# Editing a nanobody against CheX

The target is the chemotaxis protein CheX from Rhodobacterales.

Target sequence: MNNHFDLPERLNHQGARHLYAALLGMPPGDTTLNAGGVTFVGGLALQVLLSAAAQWRSRGFRFDCLTMSPAFTDDIARMGVDPKELREIGSHAADYSCH

Starting nanobody, numbered sequentially along its chain: QVQLVESGGGLVQAGDSLRLSCAASGRTSSDDVVGWFRQALGKEREFVAVIFLGVGLTYYTDSVKGRFTISRDNAKNTVYLQMNSLKPEDTAVYYCARVPLSSLGYVTSESSYDYWGQGTQVTVSS

A model of the two together, with the target as the first chain:
Amino acid sequence: MNNHFDLPERLNHQGARHLYAALLGMPPGDTTLNAGGVTFVGGLALQVLLSAAAQWRSRGFRFDCLTMSPAFTDDIARMGVDPKELREIGSHAADYSCH
Amino acid sequence: QVQLVESGGGLVQAGDSLRLSCAASGRTSSDDVVGWFRQALGKEREFVAVIFLGVGLTYYTDSVKGRFTISRDNAKNTVYLQMNSLKPEDTAVYYCARVPLSSLGYVTSESSYDYWGQGTQVTVSS
């Protein structure tokens, strides 16, 4: 099963709690997150994302945070995280000829 | 302690749109999780979509992704399912379901939800 989440606009403390509960509620499987609408990422939400990525990948599932908004990439970079850490393992590169 | 009432079902043609509503009353929380399920005749009830009311986080089953949108109006304590590009295979009774965030299990499992509406029939003819 391929799980797909649309992330909320604000990944603040409440957003992190909800994201954590949602990820725990997901059936096992490859997971893709749409971050295209995100305008803010807090530290707790980033930790939830990094922990989930590690846990999914350790179980052999892809964990892919696609369509990162500029705000998303800027916020996580300010916290010392390269966007590729959430995309490189299991991410799909844009392909102008297929997909 | 919580009552859910679905509305907005009906008979439409393939390609049409329809908007379902799930109105809640009783002791609800802004952190609740609301899902939509559907059951076609002779089939098991299946997950359609979920919204986490506190942050607006959404998740969809693959067969409706890109066609259906779940949304909320917190002032009216109502969740909506906008169904676009309807197909005959979308014909089913649609149910909304609700659970406190603290009690949530798997979002796709009907056993994770404490409160259920009565259902509203959606019929899509070719």

The structures here are computed, and every binding outcome is inferred from them rather than measured.

## Variant 1

If G54->M/V55->P/L57->D/G105->I were made, would binding to the target suffer?

Prediction: Yes, severely.

No reliable pose emerges. In the parent, here the starting design, CDR2's V55 rests against target P8, Q14 and H18, and L57 against target F5, L7 and P8. Aspartate puts a charge on that greasy patch, proline constrains the loop, and both replaced glycines give way to bulk near the target. Any of these could be responsible.

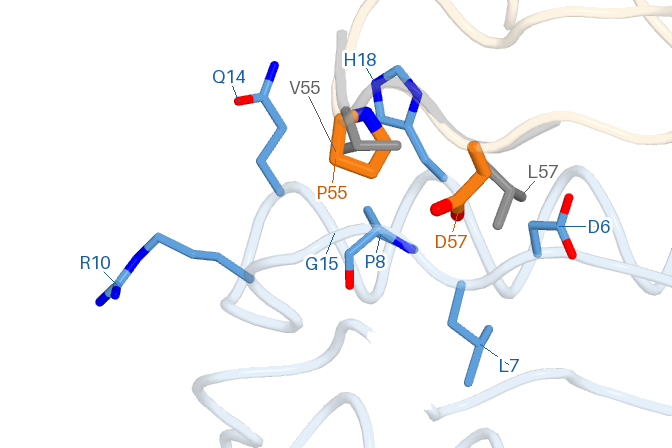
L57->D and V55->P overlaid on the parent's pose near target L7, P8 and H18, with old side chains gray, new ones orange and target residues blue. Throughout, dashed lines are the polar contacts of just the one model drawn; the text counts only contacts that most of the models share.

## Variant 2

Would G54->A/T58->R/L104->W/T108->Y hurt the binder's grip on the target?

Prediction: No, it would improve it.

In CDR2, A54 settles against target H18, and R58 forms a backbone hydrogen bond with target D6. Framework Y60 does likewise with target H4, suggesting pairing along the target's strand. In CDR3, W104 reaches target A22 and G25, while Y108 adds target M1 to its contact with P27. No edit can be credited alone, and all four carry forward into the new parent.

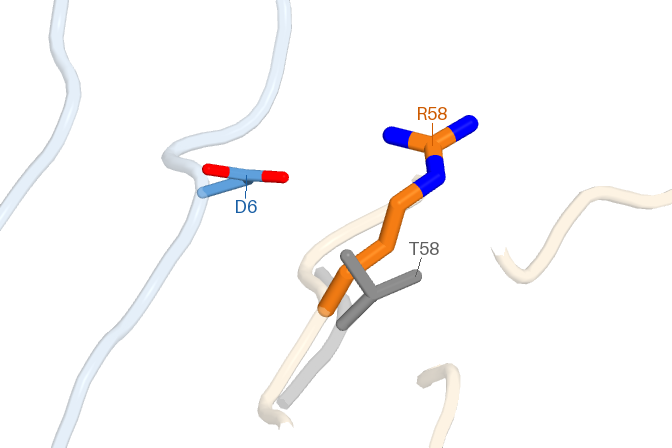
T58->R beside target D6.

## Variant 3

Relative to the parent, is F52->Y/V107->H a tighter or a looser binder?

Prediction: Looser.

CDR2's Y52 keeps phenylalanine's contacts with H18 and A22 on the target helix. In CDR3, H107 loses valine's backbone bond to target G25 and its contact with M26, and nearby W104 disengages. This points toward the polar histidine, without isolating it.

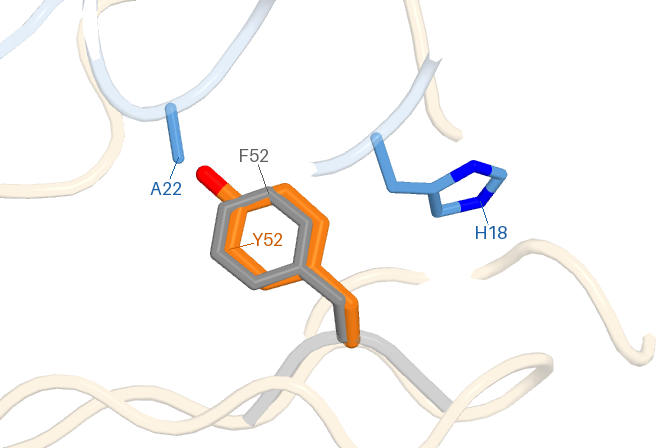
F52->Y beside target H18 and A22.

## Variant 4

If F52->S/V55->I/G56->D/L101->Y were made, would binding suffer?

Prediction: Yes, greatly.

The model cannot place the binder with confidence. Serine removes the ring covering target H18 and A22, and D56 brings negative charge near target D6, which may repel it. Binder positions 55 and 101, both against target H18, also grow and could crowd the helix.

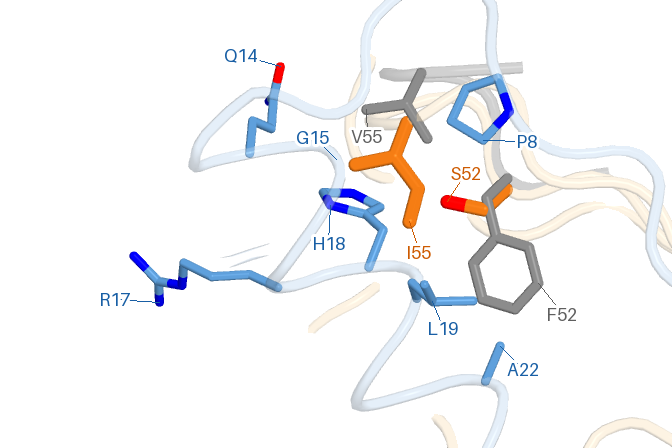
V55->I and F52->S overlaid on the parent's pose near target P8, H18 and A22.

## Variant 5

Would W104->V/Y106->R hurt the binder's grip?

Prediction: Yes, it would weaken it.

CDR3 gives up both aromatics. V104 falls short of target A22 and G25, and R106 only grazes target G25, where tyrosine also covered M26 and P27. This largely nonpolar stretch probably suits a broad ring better than a flexible, charged chain.

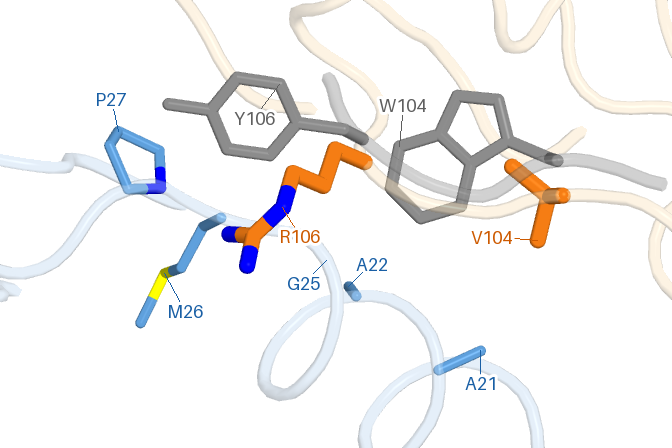
Y106->R and W104->V near target A22, G25, M26 and P27.

## Variant 6

Is Y59->T/Y106->W a tighter or a looser binder than the parent?

Prediction: Looser.

CDR2's Y59 hydrogen-bonds to target N3 and stretches across H4, F5 and M26. The shorter threonine bonds to the target's H4 backbone and retains F5, but misses N3 and M26. W106 also loses target M26, and binder V107's backbone bond disappears. The new bond apparently cannot offset these losses.

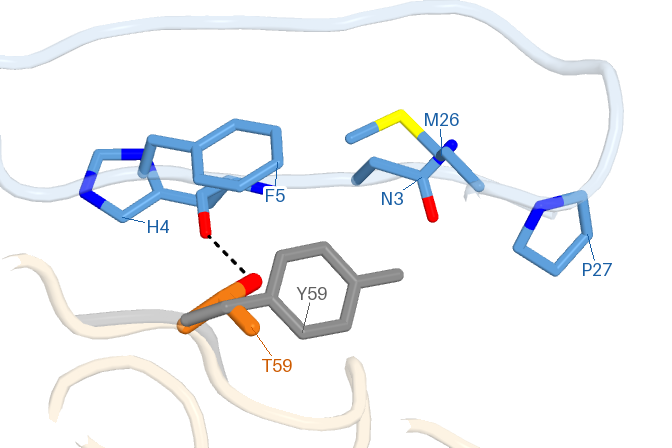
Y59->T near target N3, H4, F5 and M26.

## Variant 7

If L57->Y/Y59->G were made, would binding suffer?

Prediction: Yes, badly.

The complex has no dependable pose. The parent's L57 nestles among target F5, L7, P8 and L19, where a larger, hydroxyl-bearing ring may fit poorly. Glycine at 59 removes the side chain linking target N3 and M26.

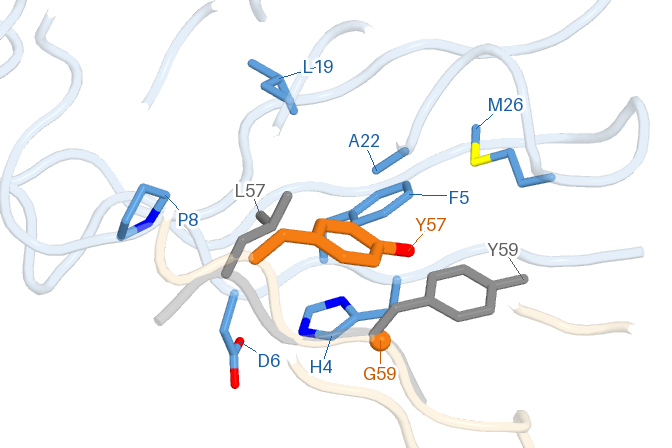
L57->Y and Y59->G overlaid on the parent's pose near target F5, P8, L19 and M26.

## Variant 8

Would R58->T/Y108->T hurt the binder's grip?

Prediction: Yes, it would weaken it sharply.

Restoring these starting residues shifts the pose. T58 lacks the backbone bond to target D6, T108 keeps target P27 but loses M1, and binder F52 and V55 shed helix contacts. Since the lost bond uses main-chain atoms, arginine may help indirectly by positioning CDR2.

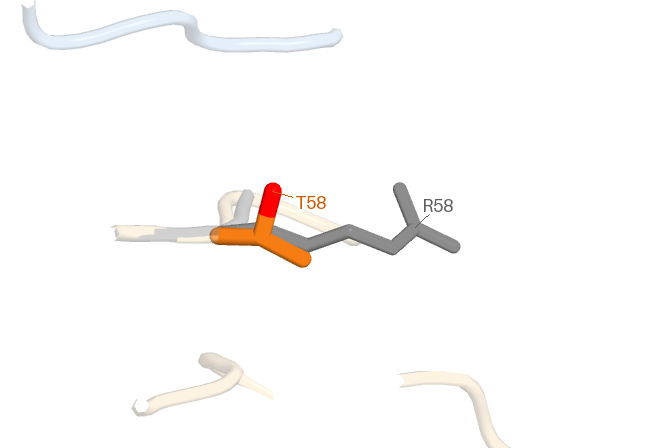
R58->T with the parent laid onto the variant's pose, and no target residue near enough to draw.

## Variant 9

Relative to the parent, is V55->Y/W104->I/Y106->L/V107->M tighter or looser?

Prediction: Much looser.

No trustworthy arrangement is found. Tyrosine may be too large for V55's place among target P8, Q14, G15 and H18. Meanwhile, CDR3 trades its rings and valine for other nonpolar shapes along target A22 to P27, so greasiness alone may not suffice.

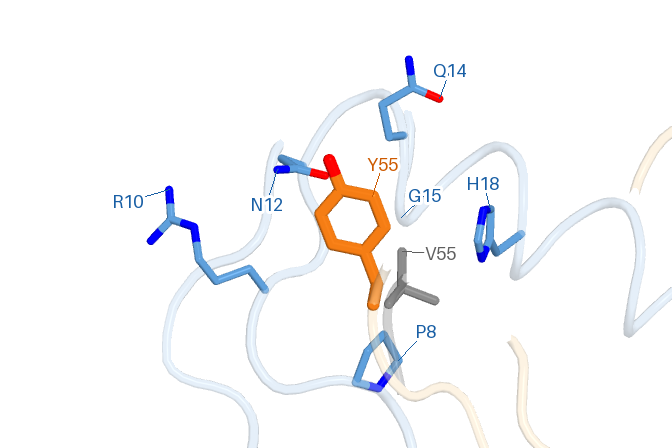
V55->Y near target P8, Q14, G15 and H18.

## Variant 10

If A54->Q/Y59->S/W104->T/G105->T were made, would binding suffer?

Prediction: Yes, it would.

Q54 still meets target H18, and T105 skims target G25 as glycine did. S59 behaves like the earlier threonine, bonding to the target's H4 backbone but losing N3 and M26. T104 makes no lasting contact, and binder Y60 and V107 lose their backbone bonds. Shrinking the aromatics is a plausible cause.

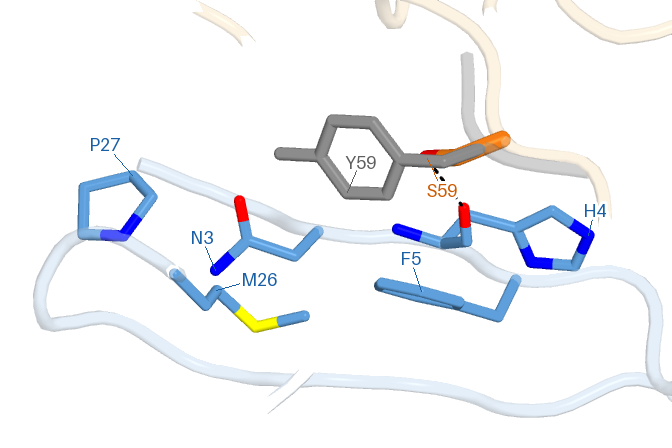
Y59->S near target N3, H4, F5 and M26.

## Variant 11

Would R58->L/L101->Q hurt the binder's grip?

Prediction: Yes, heavily.

The binder's placement becomes uncertain. Leucine removes a positive charge beside the acidic target D6, while glutamine makes CDR3's nonpolar contact with target H18 polar. Either could matter.

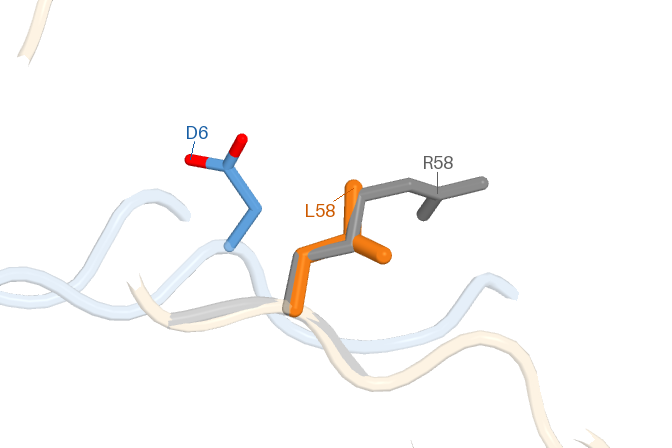
R58->L beside target D6.

## Variant 12

Is F52->Y/R58->T a tighter or a looser binder than the parent?

Prediction: Far looser.

No convincing pose results. Y52 preserved its contacts with target H18 and A22 in variant 3, whereas T58 accompanied the lost bond to target D6 in variant 8. Suspicion therefore leans toward threonine.

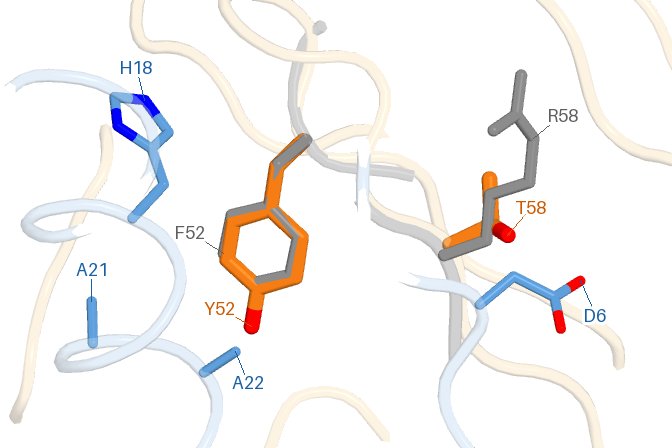
F52->Y and R58->T near target D6, H18 and A22.

## Variant 13

If D31->T/F52->Y were made, would binding suffer?

Prediction: Yes, severely.

The model settles on no reliable complex. In the parent, CDR1's D31 hydrogen-bonds to Q14 on the target helix. Threonine lacks the carboxylate and may not maintain that link, though its effect cannot be separated from that of Y52.

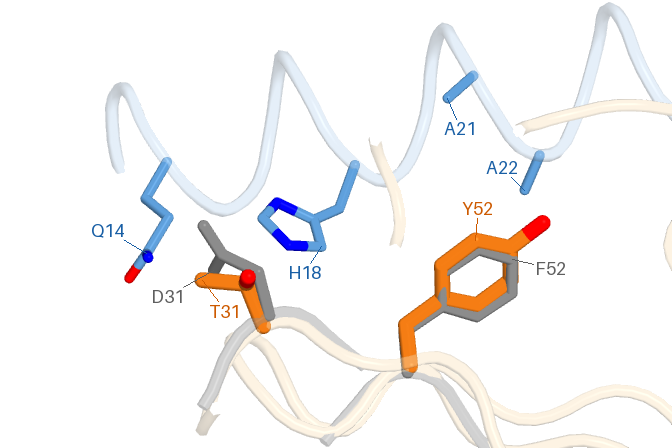
F52->Y and D31->T overlaid on the parent's pose near target Q14, H18 and A22.

## Variant 14

Would F52->Y/Y108->G hurt the binder's grip?

Prediction: No, it would improve it greatly.

Y52 keeps target H18 and A22, while G108 gives up target M1 and P27. Framework D62 gains target H4, but several other contacts fade, so contacts do not explain the size of the gain. Glycine might let CDR3 relax, but neither edit is tested alone. Both carry forward into the new parent, although Y52 appeared earlier only in weaker variants.

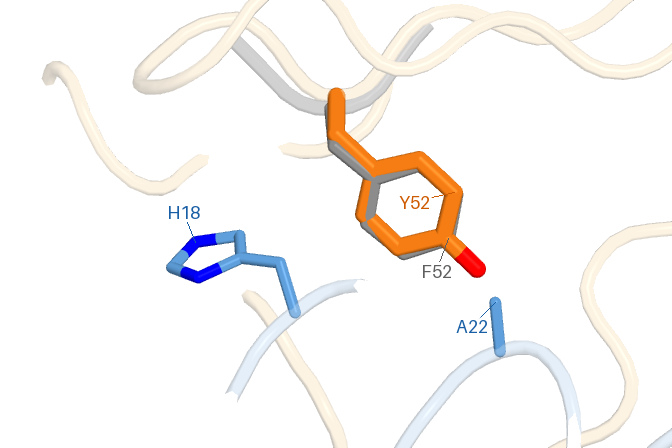
F52->Y beside target H18 and A22.

## Variant 15

Relative to this parent, is A54->H/L57->S/R58->M/L101->Q tighter or looser?

Prediction: Much looser.

The pose is left in doubt. Small, polar serine cannot fill leucine's place among target F5, L7, P8 and L19, a likely cost. The other edits remove the charge near target D6 and put polar groups beside target H18.

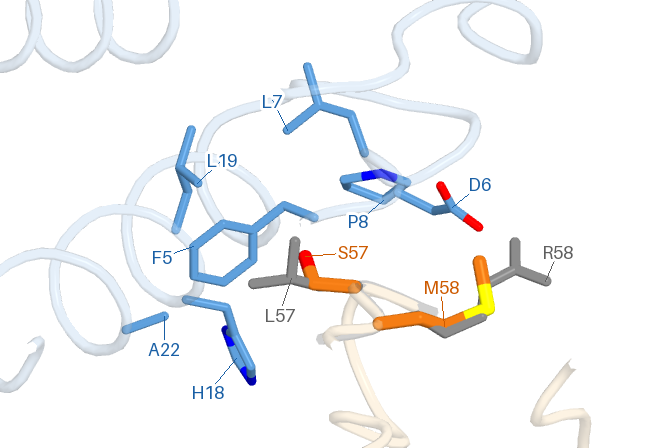
L57->S and R58->M overlaid on the parent's pose near target F5, D6, L7 and L19.

## Variant 16

If R58->T/Y106->R were made, would binding suffer?

Prediction: Yes, greatly.

This time T58 keeps the backbone bond to target D6 and adds another hydrogen bond to it, so that bond does not require arginine. R106 again loses target M26 and P27, and binder Y59 also leaves M26. Uncovering this nonpolar loop may be the larger problem.

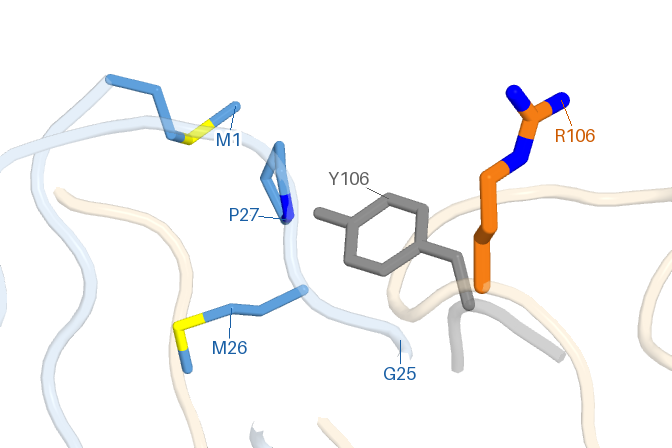
Y106->R near target G25, M26 and P27.

## Variant 17

Would Y52->W/L57->F/R58->Y/S103->N hurt the binder's grip?

Prediction: Yes, it would weaken it sharply.

W52 keeps target A22 but loses H18. F57 leaves target F5 and reaches H18 and A22, Y58 trades the backbone bond to target D6 for a different hydrogen bond, and CDR3's position 103 stays uninvolved. Binder Y60 and D62 lose their bonds to target H4. Despite gains elsewhere, including a salt bridge from binder D31 to target R17, the larger rings seem to pry CDR2 off the strand.

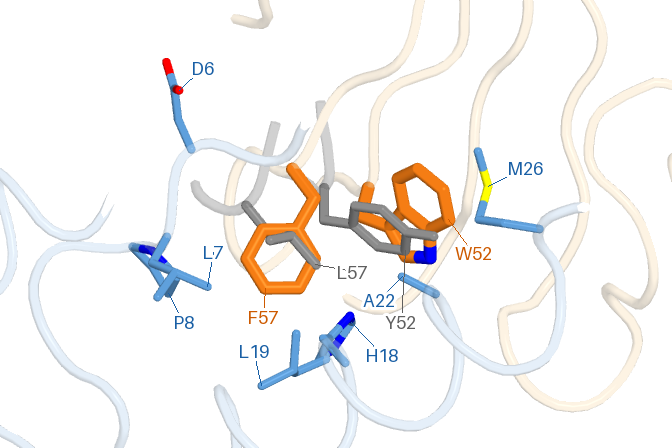
L57->F and Y52->W near target L7, H18, L19 and A22.

## Variant 18

Is Y52->Q/L57->Y/S103->V/W104->Y a tighter or a looser binder than the parent?

Prediction: Far looser.

No pose can be trusted. Glutamine removes the ring over target H18 and A22, and tyrosine may again crowd leucine's site. In CDR3, the edits alter a position without stable contacts and shrink W104, which in this parent touches target L24. Their shares cannot be separated.

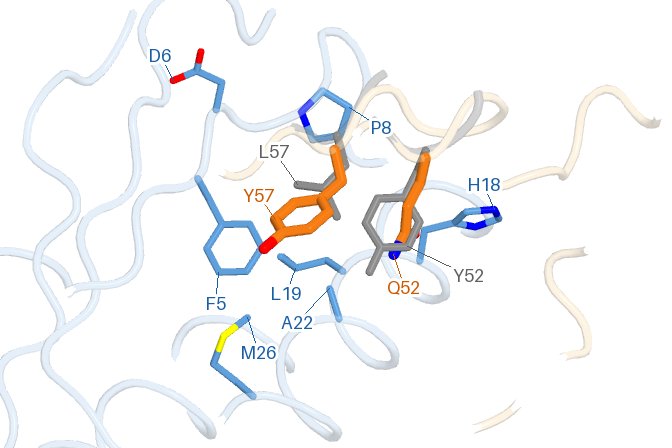
L57->Y and Y52->Q overlaid on the parent's pose near target F5, H18, L19 and A22.

## Variant 19

If L57->F/Y106->L were made, would binding suffer?

Prediction: Yes, badly.

Both edits are nonpolar, yet the placement is unreliable. A ring replaces leucine beside target L7 and L19, and leucine replaces the ring over target G25 to P27. Each site appears to select for shape.

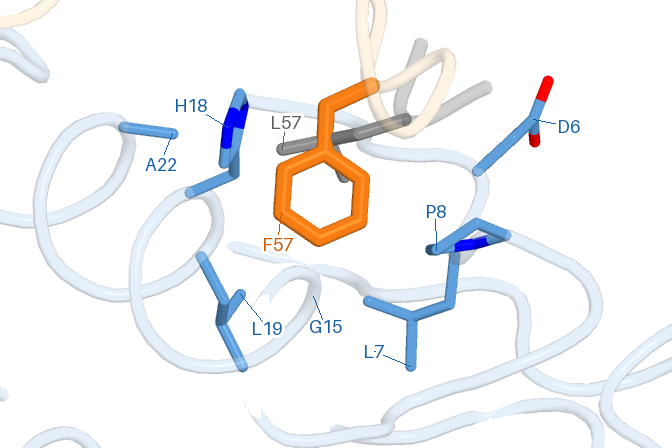
L57->F near target L7, P8 and L19.

## The resulting design

Variant 14 is the best overall, with a confidently modelled interface and far better predicted binding than the start. Its net edits are F52->Y/G54->A/T58->R/L104->W/T108->G.

Final sequence: QVQLVESGGGLVQAGDSLRLSCAASGRTSSDDVVGWFRQALGKEREFVAVIYLAVGLRYYTDSVKGRFTISRDNAKNTVYLQMNSLKPEDTAVYYCARVPLSSWGYVGSESSYDYWGQGTQVTVSS

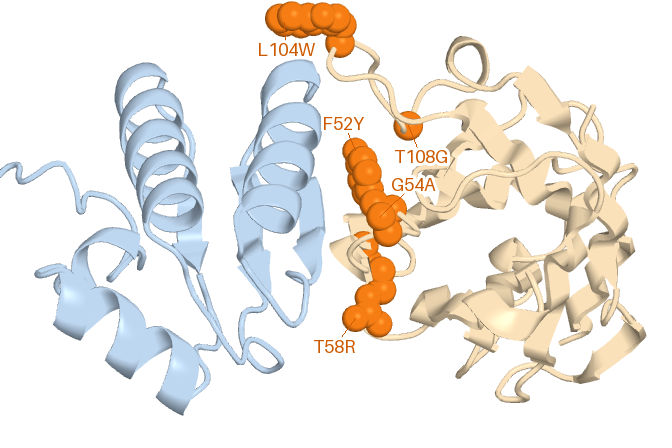
The whole final complex, with the target pale blue, the binder pale orange and side chains that differ from the start as orange spheres.

## What this target wants

Every variant combines edits, so these preferences are inferences. CDR2 carries most of the modelled interface. The predictions favor tyrosine or phenylalanine at 52 against target H18 and A22, compact valine at 55, and leucine at 57 among target F5, L7, P8 and L19. Along the target's strand, they favor R58 and Y60 making backbone bonds, Y59 spanning target N3 to M26, and framework D62 and K65 bonding to target H4.

In CDR3, they favor L101 against target H18, tryptophan at 104 and tyrosine at 106 over target G25 to P27. Position 108 need not touch the target, and glycine there belongs to the best combination.

The predictions argue against polar or aromatic residues at 57, small side chains at 52, 59 or 104, arginine or leucine at 106, and replacing R58.